# Shaping a nanobody against a helix-turn-helix regulator

The target is a helix-turn-helix transcriptional regulator from Cystobacterineae.

Target sequence: MATRKSPHTHGRSEVRTRKDLAPAIKRELKRLGRRLRELRTERGLSQEEAAEIMGIHPKSMPRLEGGSTNPTVATLVAAAVAFKVPLRDLFPDIEEEVPGK

Starting nanobody, numbered sequentially rather than by an antibody scheme: EVQLVESGGGLVQPGGSLRLSCAASGFTFDVFVMSWVRQAPGKGLEWIGRISLTGSTDYNPSLKSLVTISRDNSKNTLYLQMNSLRAEDTATYYCARGVTPDLNIDAIWGQGTTVTVSS

A model of the two together, with the target as the first chain:
Amino acid sequence: MATRKSPHTHGRSEVRTRKDLAPAIKRELKRLGRRLRELRTERGLSQEEAAEIMGIHPKSMPRLEGGSTNPTVATLVAAAVAFKVPLRDLFPDIEEEVPGK
Amino acid sequence: EVQLVESGGGLVQPGGSLRLSCAASGFTFDVFVMSWVRQAPGKGLEWIGRISLTGSTDYNPSLKSLVTISRDNSKNTLYLQMNSLRAEDTATYYCARGVTPDLNIDAIWGQGTTVTVSS
Repeated sequence: MATRKSPHTHGRSEVRTRKDLAPAIKRELKRLGRRLRELRTERGLSQEEAAEIMGIHPKSMPRLEGGSTNPTVATLVAAAVAFKVPLRDLFPDIEEEVPGK
Repeated sequence: EVQLVESGGGLVQPGGSLRLSCAASGFTFDVFVMSWVRQAPGKGLEWIGRISLTGSTDYNPSLKSLVTISRDNSKNTLYLQMNSLRAEDTATYYCARGVTPDLNIDAIWGQGTTVTVSS
């Protein structure tokens, strides 16, 4: 449930429609945050060390890992470069399994 | 598959020096903090130190004067230089990926290489 409310007006698709996406965005930010934490801890890095190699403010790393901030594509690229993974590896929870085999 | 293979162990006299190597494969070595840990016969694991991906090192205070950790990212190799060795330094020495000073069990470990310091 979004923390902000907009009045319903004729079902239009505008900036207000982004509030309908808030729960999905929150889920994805939490998923991303968990993945960033996994990549960081797997590499033995503190949050401060990871922020340094990503070139972001040290306080940003805990916020990213907690899913409380919405990163830019530039931030995502910084993480992928810093951890030397493809950008897609920031979103690995989509596992392909071949059903009916 | 992730592999860590230690080498360079052997018999050394007290007061001697030895350089251990750890060959890494199956992962992007240069973005991982790497560690050395040892286990003396009949004893628990003892953390020796770590080296960050930038080359910054942290050591077990009790071993700091005896050891130097380095890495060569172009060769995917971690090194442990040990000096002024004593009988109590007899142990199996392991390299590890992602080990913290509290020796977390989820780290990836090599098979170890044995160092014997004869008294």

Every structure and every effect on binding described here is a computer prediction, not a measurement.

## CDR1 and the neighbouring loops

Is swapping the binder's Val31 to Tyr and Arg97 to Tyr likely to make it stickier toward the target?

Result: No, likely less sticky, so the starting sequence remains the template, meaning the best design so far. Val31 nestles against target Arg43, Phe83 and Lys84, while Arg97 forms a salt bridge with target Glu42. The new design has no reliable pose, but crowding at 31 or the missing charge at 97 could be responsible.

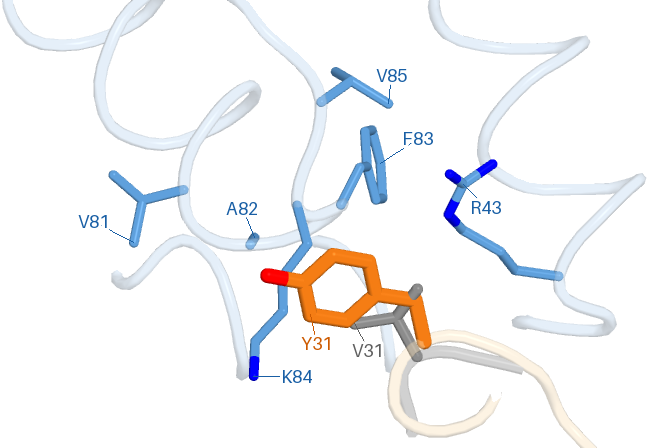
Val31 to Tyr, overlaid on the template's pose near target Arg43, Phe83 and Lys84, with the old side chain gray, the new one orange and target residues blue. The close-ups each come from a single predicted structure, whose polar contacts are dashed; the description keeps to bonds found in a majority of the models.

Where does the design with Val31 to Ala and Phe32 to Ile stand relative to the template?

Result: Behind it in predicted binding. The template's Phe32 lies against target Glu42 and Arg43. The new contacts are uncertain, though shrinking both side chains plausibly leaves less surface buried.

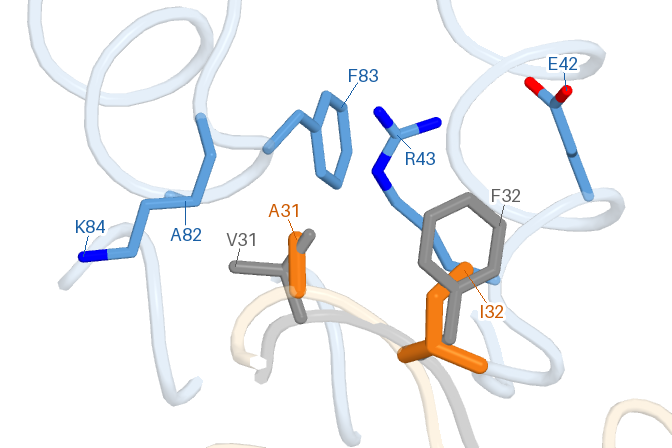
Val31 to Ala and Phe32 to Ile beside target Glu42, Arg43 and Phe83.

Is binding lost with Phe32 to Asp and Leu53 to Val?

Result: Yes, predicted binding declines. Leu53 makes hydrophobic contact with target Leu45 and Ile53. No dependable pose emerges for the replacements, but aspartate would exchange a ring for a negative charge beside target Glu42.

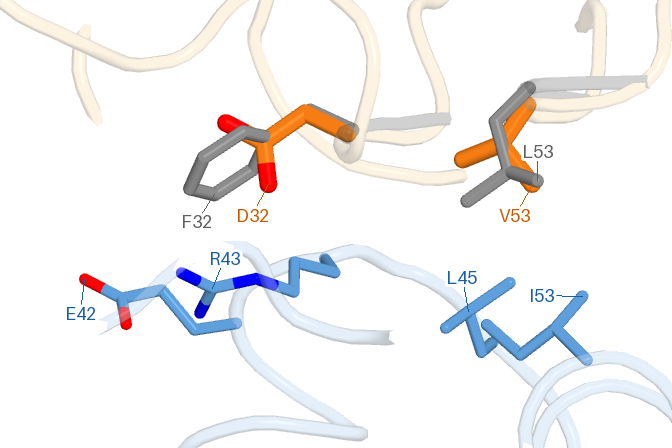
Phe32 to Asp and Leu53 to Val, overlaid near target Glu42, Arg43, Leu45 and Ile53.

Is binding diminished in the design with Phe32 to Trp and Ser52 to Asn?

Result: Yes, it is predicted to diminish. Ser52 has no consistent target contact to lose. Tryptophan may fit poorly where phenylalanine meets target Glu42 and Arg43, although its placement is unresolved.

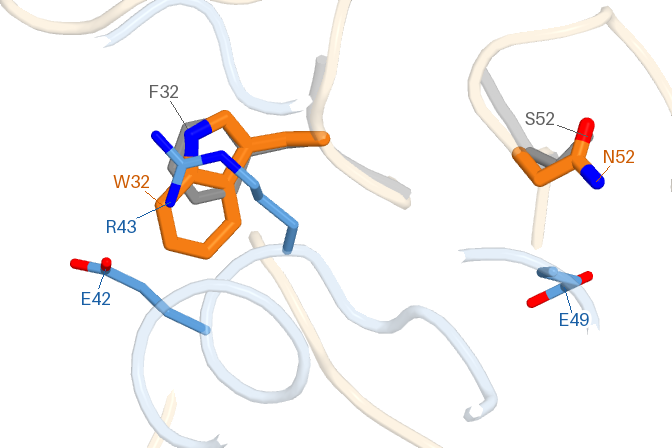
Phe32 to Trp and Ser52 to Asn, overlaid near target Glu42, Arg43 and Glu49.

Does swapping Val31 to Glu and Val33 to Asn disrupt association with the target?

Result: Yes, modelled association is disrupted. Val33 makes a backbone-to-backbone hydrogen bond with target Arg43 and rests against target Gly44. The new arrangement is unclear, but burying polar groups in place of these valines would mean shedding water, which is costly without suitable partners.

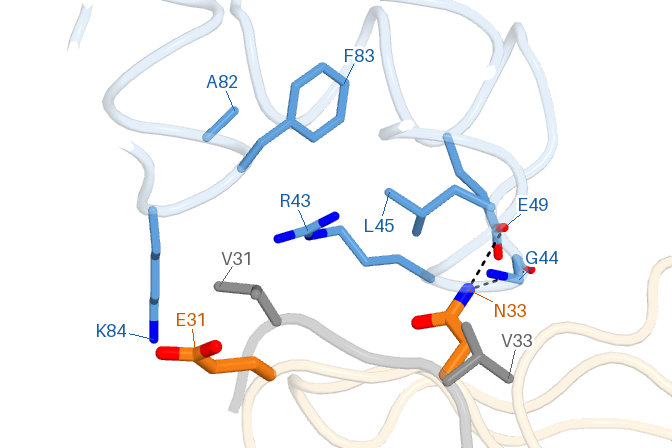
Val31 to Glu and Val33 to Asn beside target Arg43, Gly44 and Phe83.

After Val31 to Tyr and Arg50 to Tyr, how well does this nanobody bind?

Result: Less well than before, the prediction suggests. Arg50 forms a salt bridge with target Glu49, which neutral tyrosine cannot reproduce. Without a trustworthy pose, bulk at 31 is an equally possible cause.

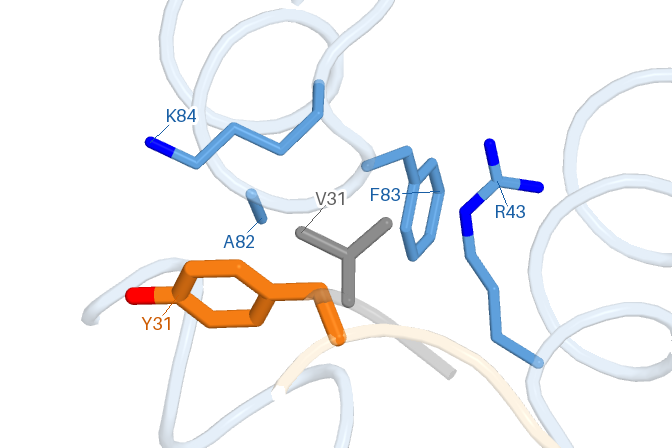
Val31 to Tyr beside target Arg43, Phe83 and Lys84.

Are Val33 to Leu and Gly98 to Asp likely to make the binder stickier?

Result: No, it is expected to be less sticky. Gly98 only grazes target Glu42 and Gly44. The design cannot be placed reliably, but that glutamate might repel aspartate, and leucine might strain the backbone hydrogen bond at 33.

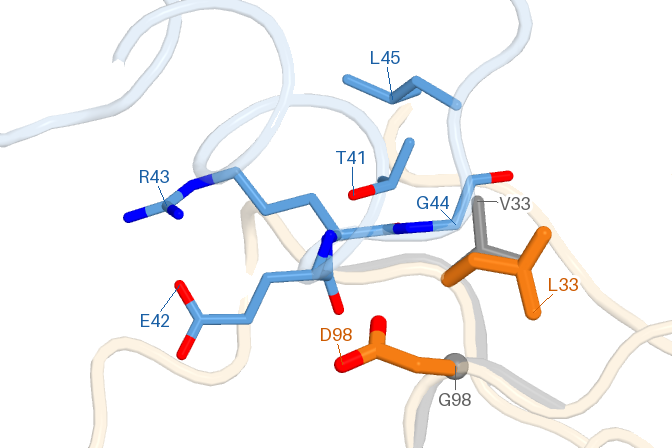
Val33 to Leu and Gly98 to Asp, overlaid near target Glu42, Arg43 and Gly44.

Where do Val31 to Leu and Arg97 to Tyr leave the design relative to the template?

Result: Behind it in computed binding. Tyrosine again forfeits the salt bridge to target Glu42, and leucine branches farther from the backbone than valine, perhaps fitting less neatly against target Phe83. The pose is too uncertain to confirm either explanation.

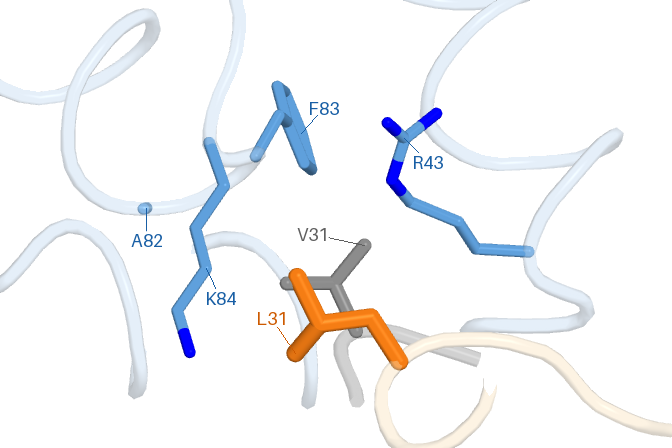
Val31 to Leu beside target Arg43, Phe83 and Lys84.

Is binding lost with Asp30 to Trp and Phe32 to Gln?

Result: Yes, binding is predicted to decline. The swaps remove the charge that pairs Asp30 with target Lys84 and the ring that meets target Glu42 and Arg43. Either loss could matter, and any new contacts remain unknown.

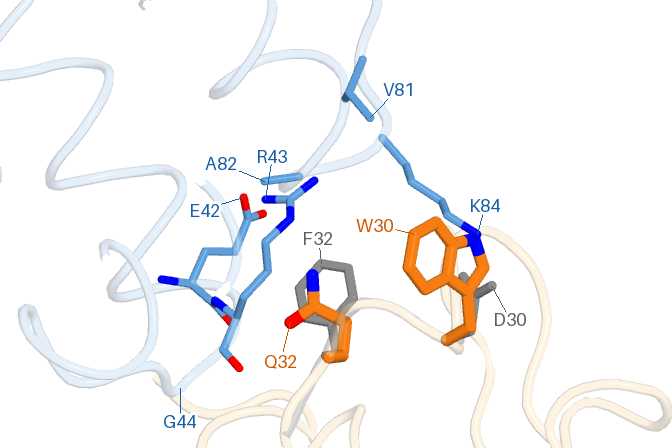
Asp30 to Trp and Phe32 to Gln, overlaid near target Glu42, Arg43 and Lys84.

Is binding diminished with Val31 to Ile and Leu53 to Pro?

Result: No, predicted binding is enhanced, and this design becomes the template. Ile31 keeps valine's contacts with target Arg43, Phe83 and Lys84, and may fill the space better by adding a carbon while retaining the same branch point. Pro53 still meets target Leu45 but loses target Ile53; its ring may stiffen CDR2. Neither swap can be credited alone.

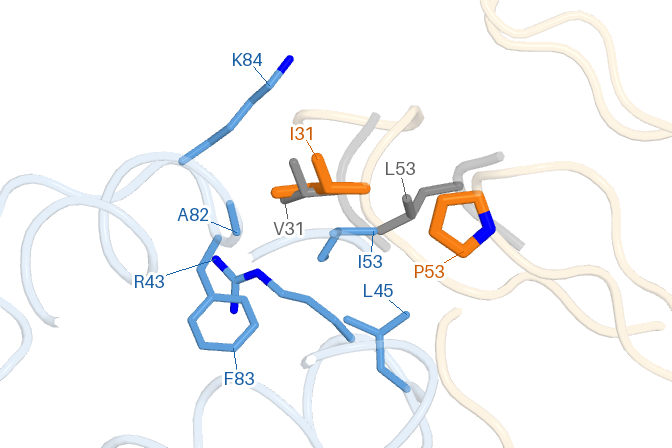
Val31 to Ile and Leu53 to Pro beside target Arg43, Leu45, Ile53 and Phe83.

## Around target Arg43 and Gly44

Do Asp30 to Gln and Val33 to Tyr disrupt association?

Result: Yes, predicted association is severely disrupted. Glutamine lacks the charge to pair with target Lys84. Val33 now sits against target Gly44 and Leu45, where tyrosine may not fit, though no credible pose shows this.

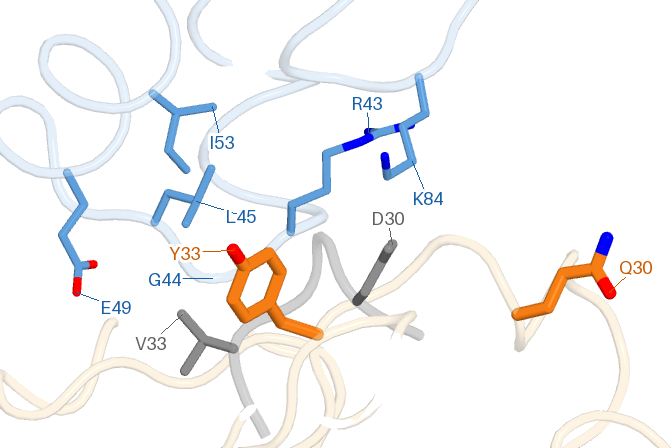
Asp30 to Gln and Val33 to Tyr beside target Gly44, Leu45 and Lys84.

After Thr28 to Ala and Gly98 to Phe, how well does the nanobody bind?

Result: Better than before, by prediction, so both swaps join the template. Position 28 only brushes target Lys84 either way. Phe98 settles against target Gly44, whose lack of a side chain may leave room for a ring. Elsewhere, binder Ser52 and Thr54 gain contact with target Glu49 and Glu52, respectively, while binder Arg97 loses its salt bridge to target Glu42. That bridge appears dispensable here.

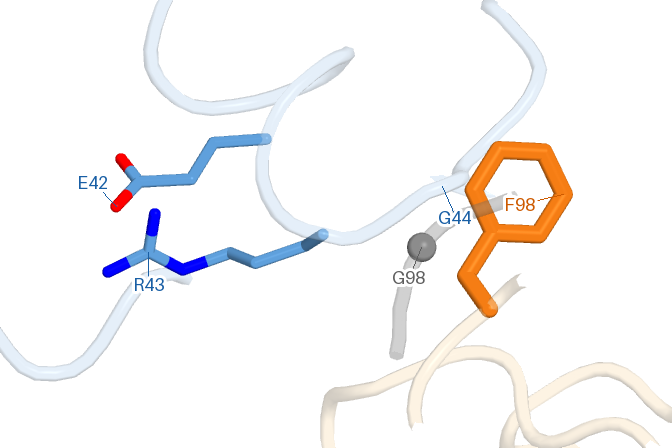
Gly98 to Phe beside target Glu42, Arg43 and Gly44.

Are Ile31 to Tyr and Phe32 to Asp likely to make the binder stickier?

Result: No, it is predicted to be far less sticky. In this template, Ile31 touches target Phe83 and Lys84, and Phe32 leans on target Arg43. The new geometry is unresolved, but added bulk and charge could spoil that packing.

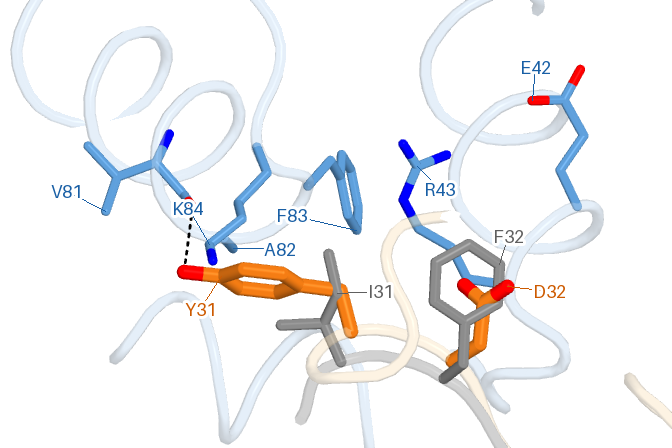
Ile31 to Tyr and Phe32 to Asp beside target Arg43, Phe83 and Lys84.

## CDR2 and CDR3 at the rim

Where does the design with Ser52 to Gly and Ala107 to Gly stand?

Result: Ahead of the template in predicted binding, and it takes that role. Gly52 only skims target Glu49, where serine made closer contact, and position 107 has no lasting contact before or after. The contacts do not explain the gain.

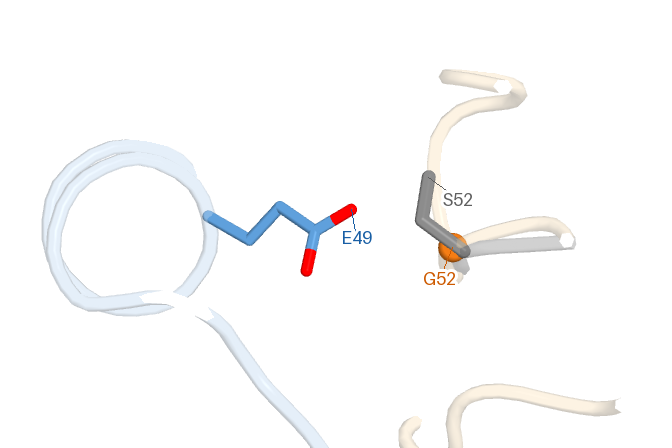
Ser52 to Gly beside target Glu49.

Is binding lost with Pro101 to Ser and Ile105 to Gly?

Result: No, a gain is predicted, and both swaps are carried forward. Neither CDR3 position steadily engages the target in either design, so any effect is presumably indirect, perhaps through loop shape.

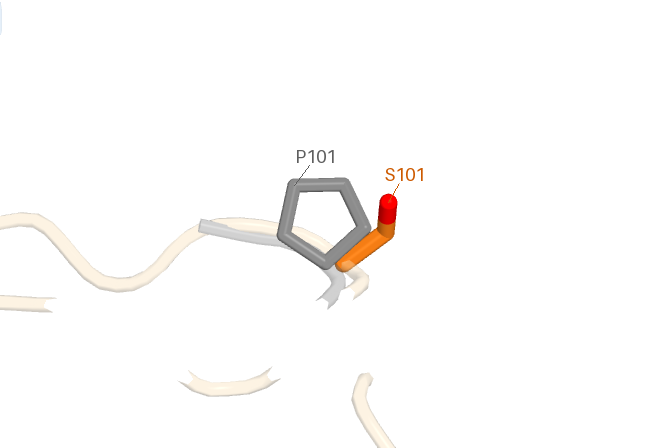
Pro101 to Ser, with no target residue near enough to draw.

## Facing target Glu42 through Glu49

Is binding diminished with Ile31 to Glu and Asp106 to Lys?

Result: Yes, computed binding is greatly diminished. Ile31 lies against target Arg43, Phe83 and Lys84, whereas Asp106 hardly reaches target Glu42. No firm pose emerges, but the site around 31 may prefer a nonpolar partner despite its positive charges.

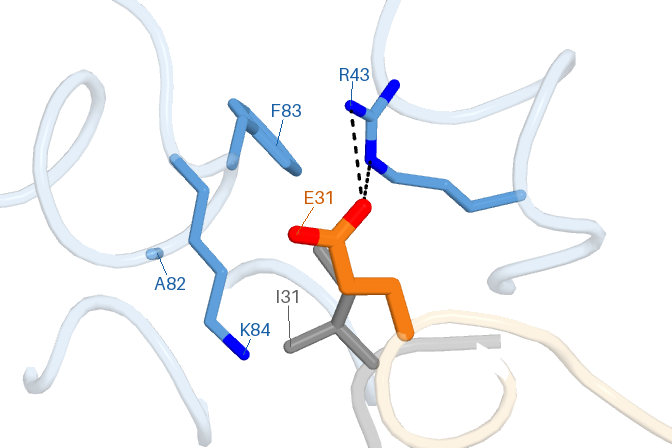
Ile31 to Glu beside target Arg43, Phe83 and Lys84.

Do Val33 to Met and Gly52 to Asp disrupt association?

Result: Yes, modelled association suffers badly. Longer methionine could disturb the backbone hydrogen bond to target Arg43, and aspartate could be repelled by target Glu49. Both are inferences, since the design's placement is uncertain.

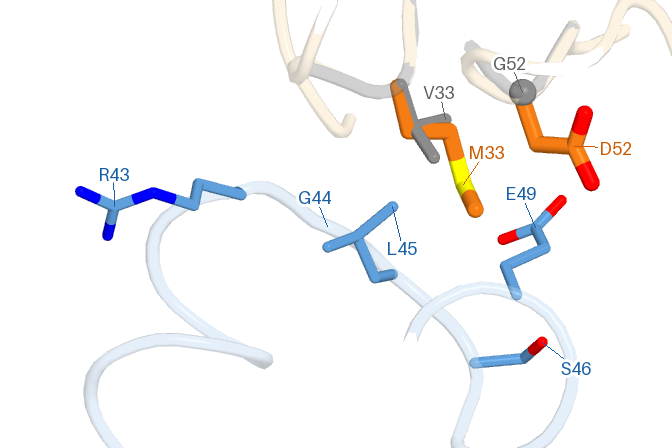
Val33 to Met and Gly52 to Asp, overlaid near target Arg43, Leu45 and Glu49.

After Phe32 to Tyr and Val33 to Ile, how well does the nanobody bind?

Result: Far less well than before, according to the prediction. The swaps add only a hydroxyl and a methylene group. Although the new contacts are unknown, this suggests a tight fit for at least one of these positions along target Arg43, Gly44 and Leu45.

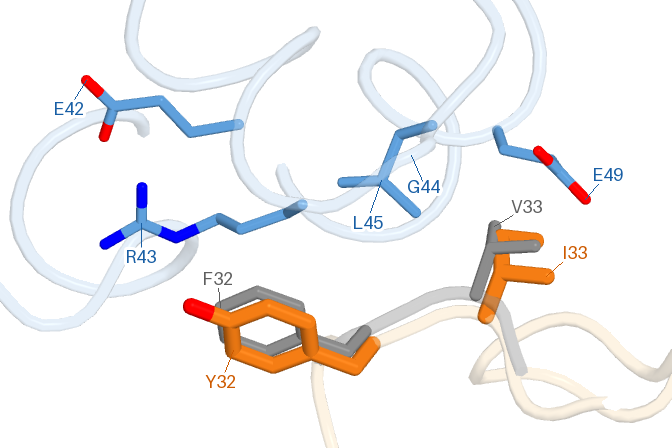
Phe32 to Tyr and Val33 to Ile beside target Arg43, Gly44 and Leu45.

## The whole interface

The best design combines Thr28 to Ala, Val31 to Ile, Ser52 to Gly, Leu53 to Pro, Gly98 to Phe, Pro101 to Ser, Ile105 to Gly and Ala107 to Gly. Its predicted binding is far better than the starting nanobody's, and its interface is modelled with moderate confidence.

Final sequence: EVQLVESGGGLVQPGGSLRLSCAASGFAFDIFVMSWVRQAPGKGLEWIGRIGPTGSTDYNPSLKSLVTISRDNSKNTLYLQMNSLRAEDTATYYCARFVTSDLNGDGIWGQGTTVTVSS

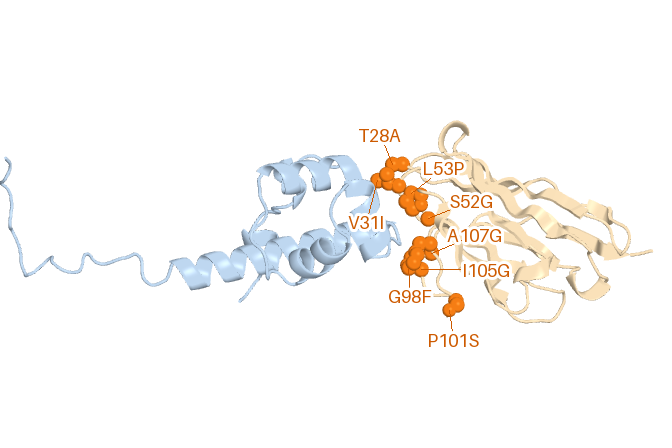
The final complex, with the target pale blue, the binder pale orange and side chains that differ from the start as orange spheres.

The predictions favor a binder centred on CDR1. Acidic Asp30 pairs with target Lys84, nonpolar Ile31 fits against target Arg43, Phe83 and Lys84, and aromatic Phe32 covers target Arg43. Compact Val33 touches target Gly44 and Leu45 while its backbone hydrogen-bonds to target Arg43.

Around this core, the favored design has positive Arg50 opposite target Glu49, nonpolar Pro53 on target Leu45, polar Thr54 hydrogen-bonded to target Glu52, and aromatic Phe98 on target Gly44. Small residues suit binder positions 28, 52, 101, 105 and 107, for reasons the contacts leave open.

The predictions discourage replacing the binder's Phe32 or Val33, putting tyrosine, glutamate, alanine or leucine at 31, removing the charges at 30 or 50, and adding acids near target Glu42 or Glu49. Because every swap comes paired with another, these preferences remain inferences about individual positions.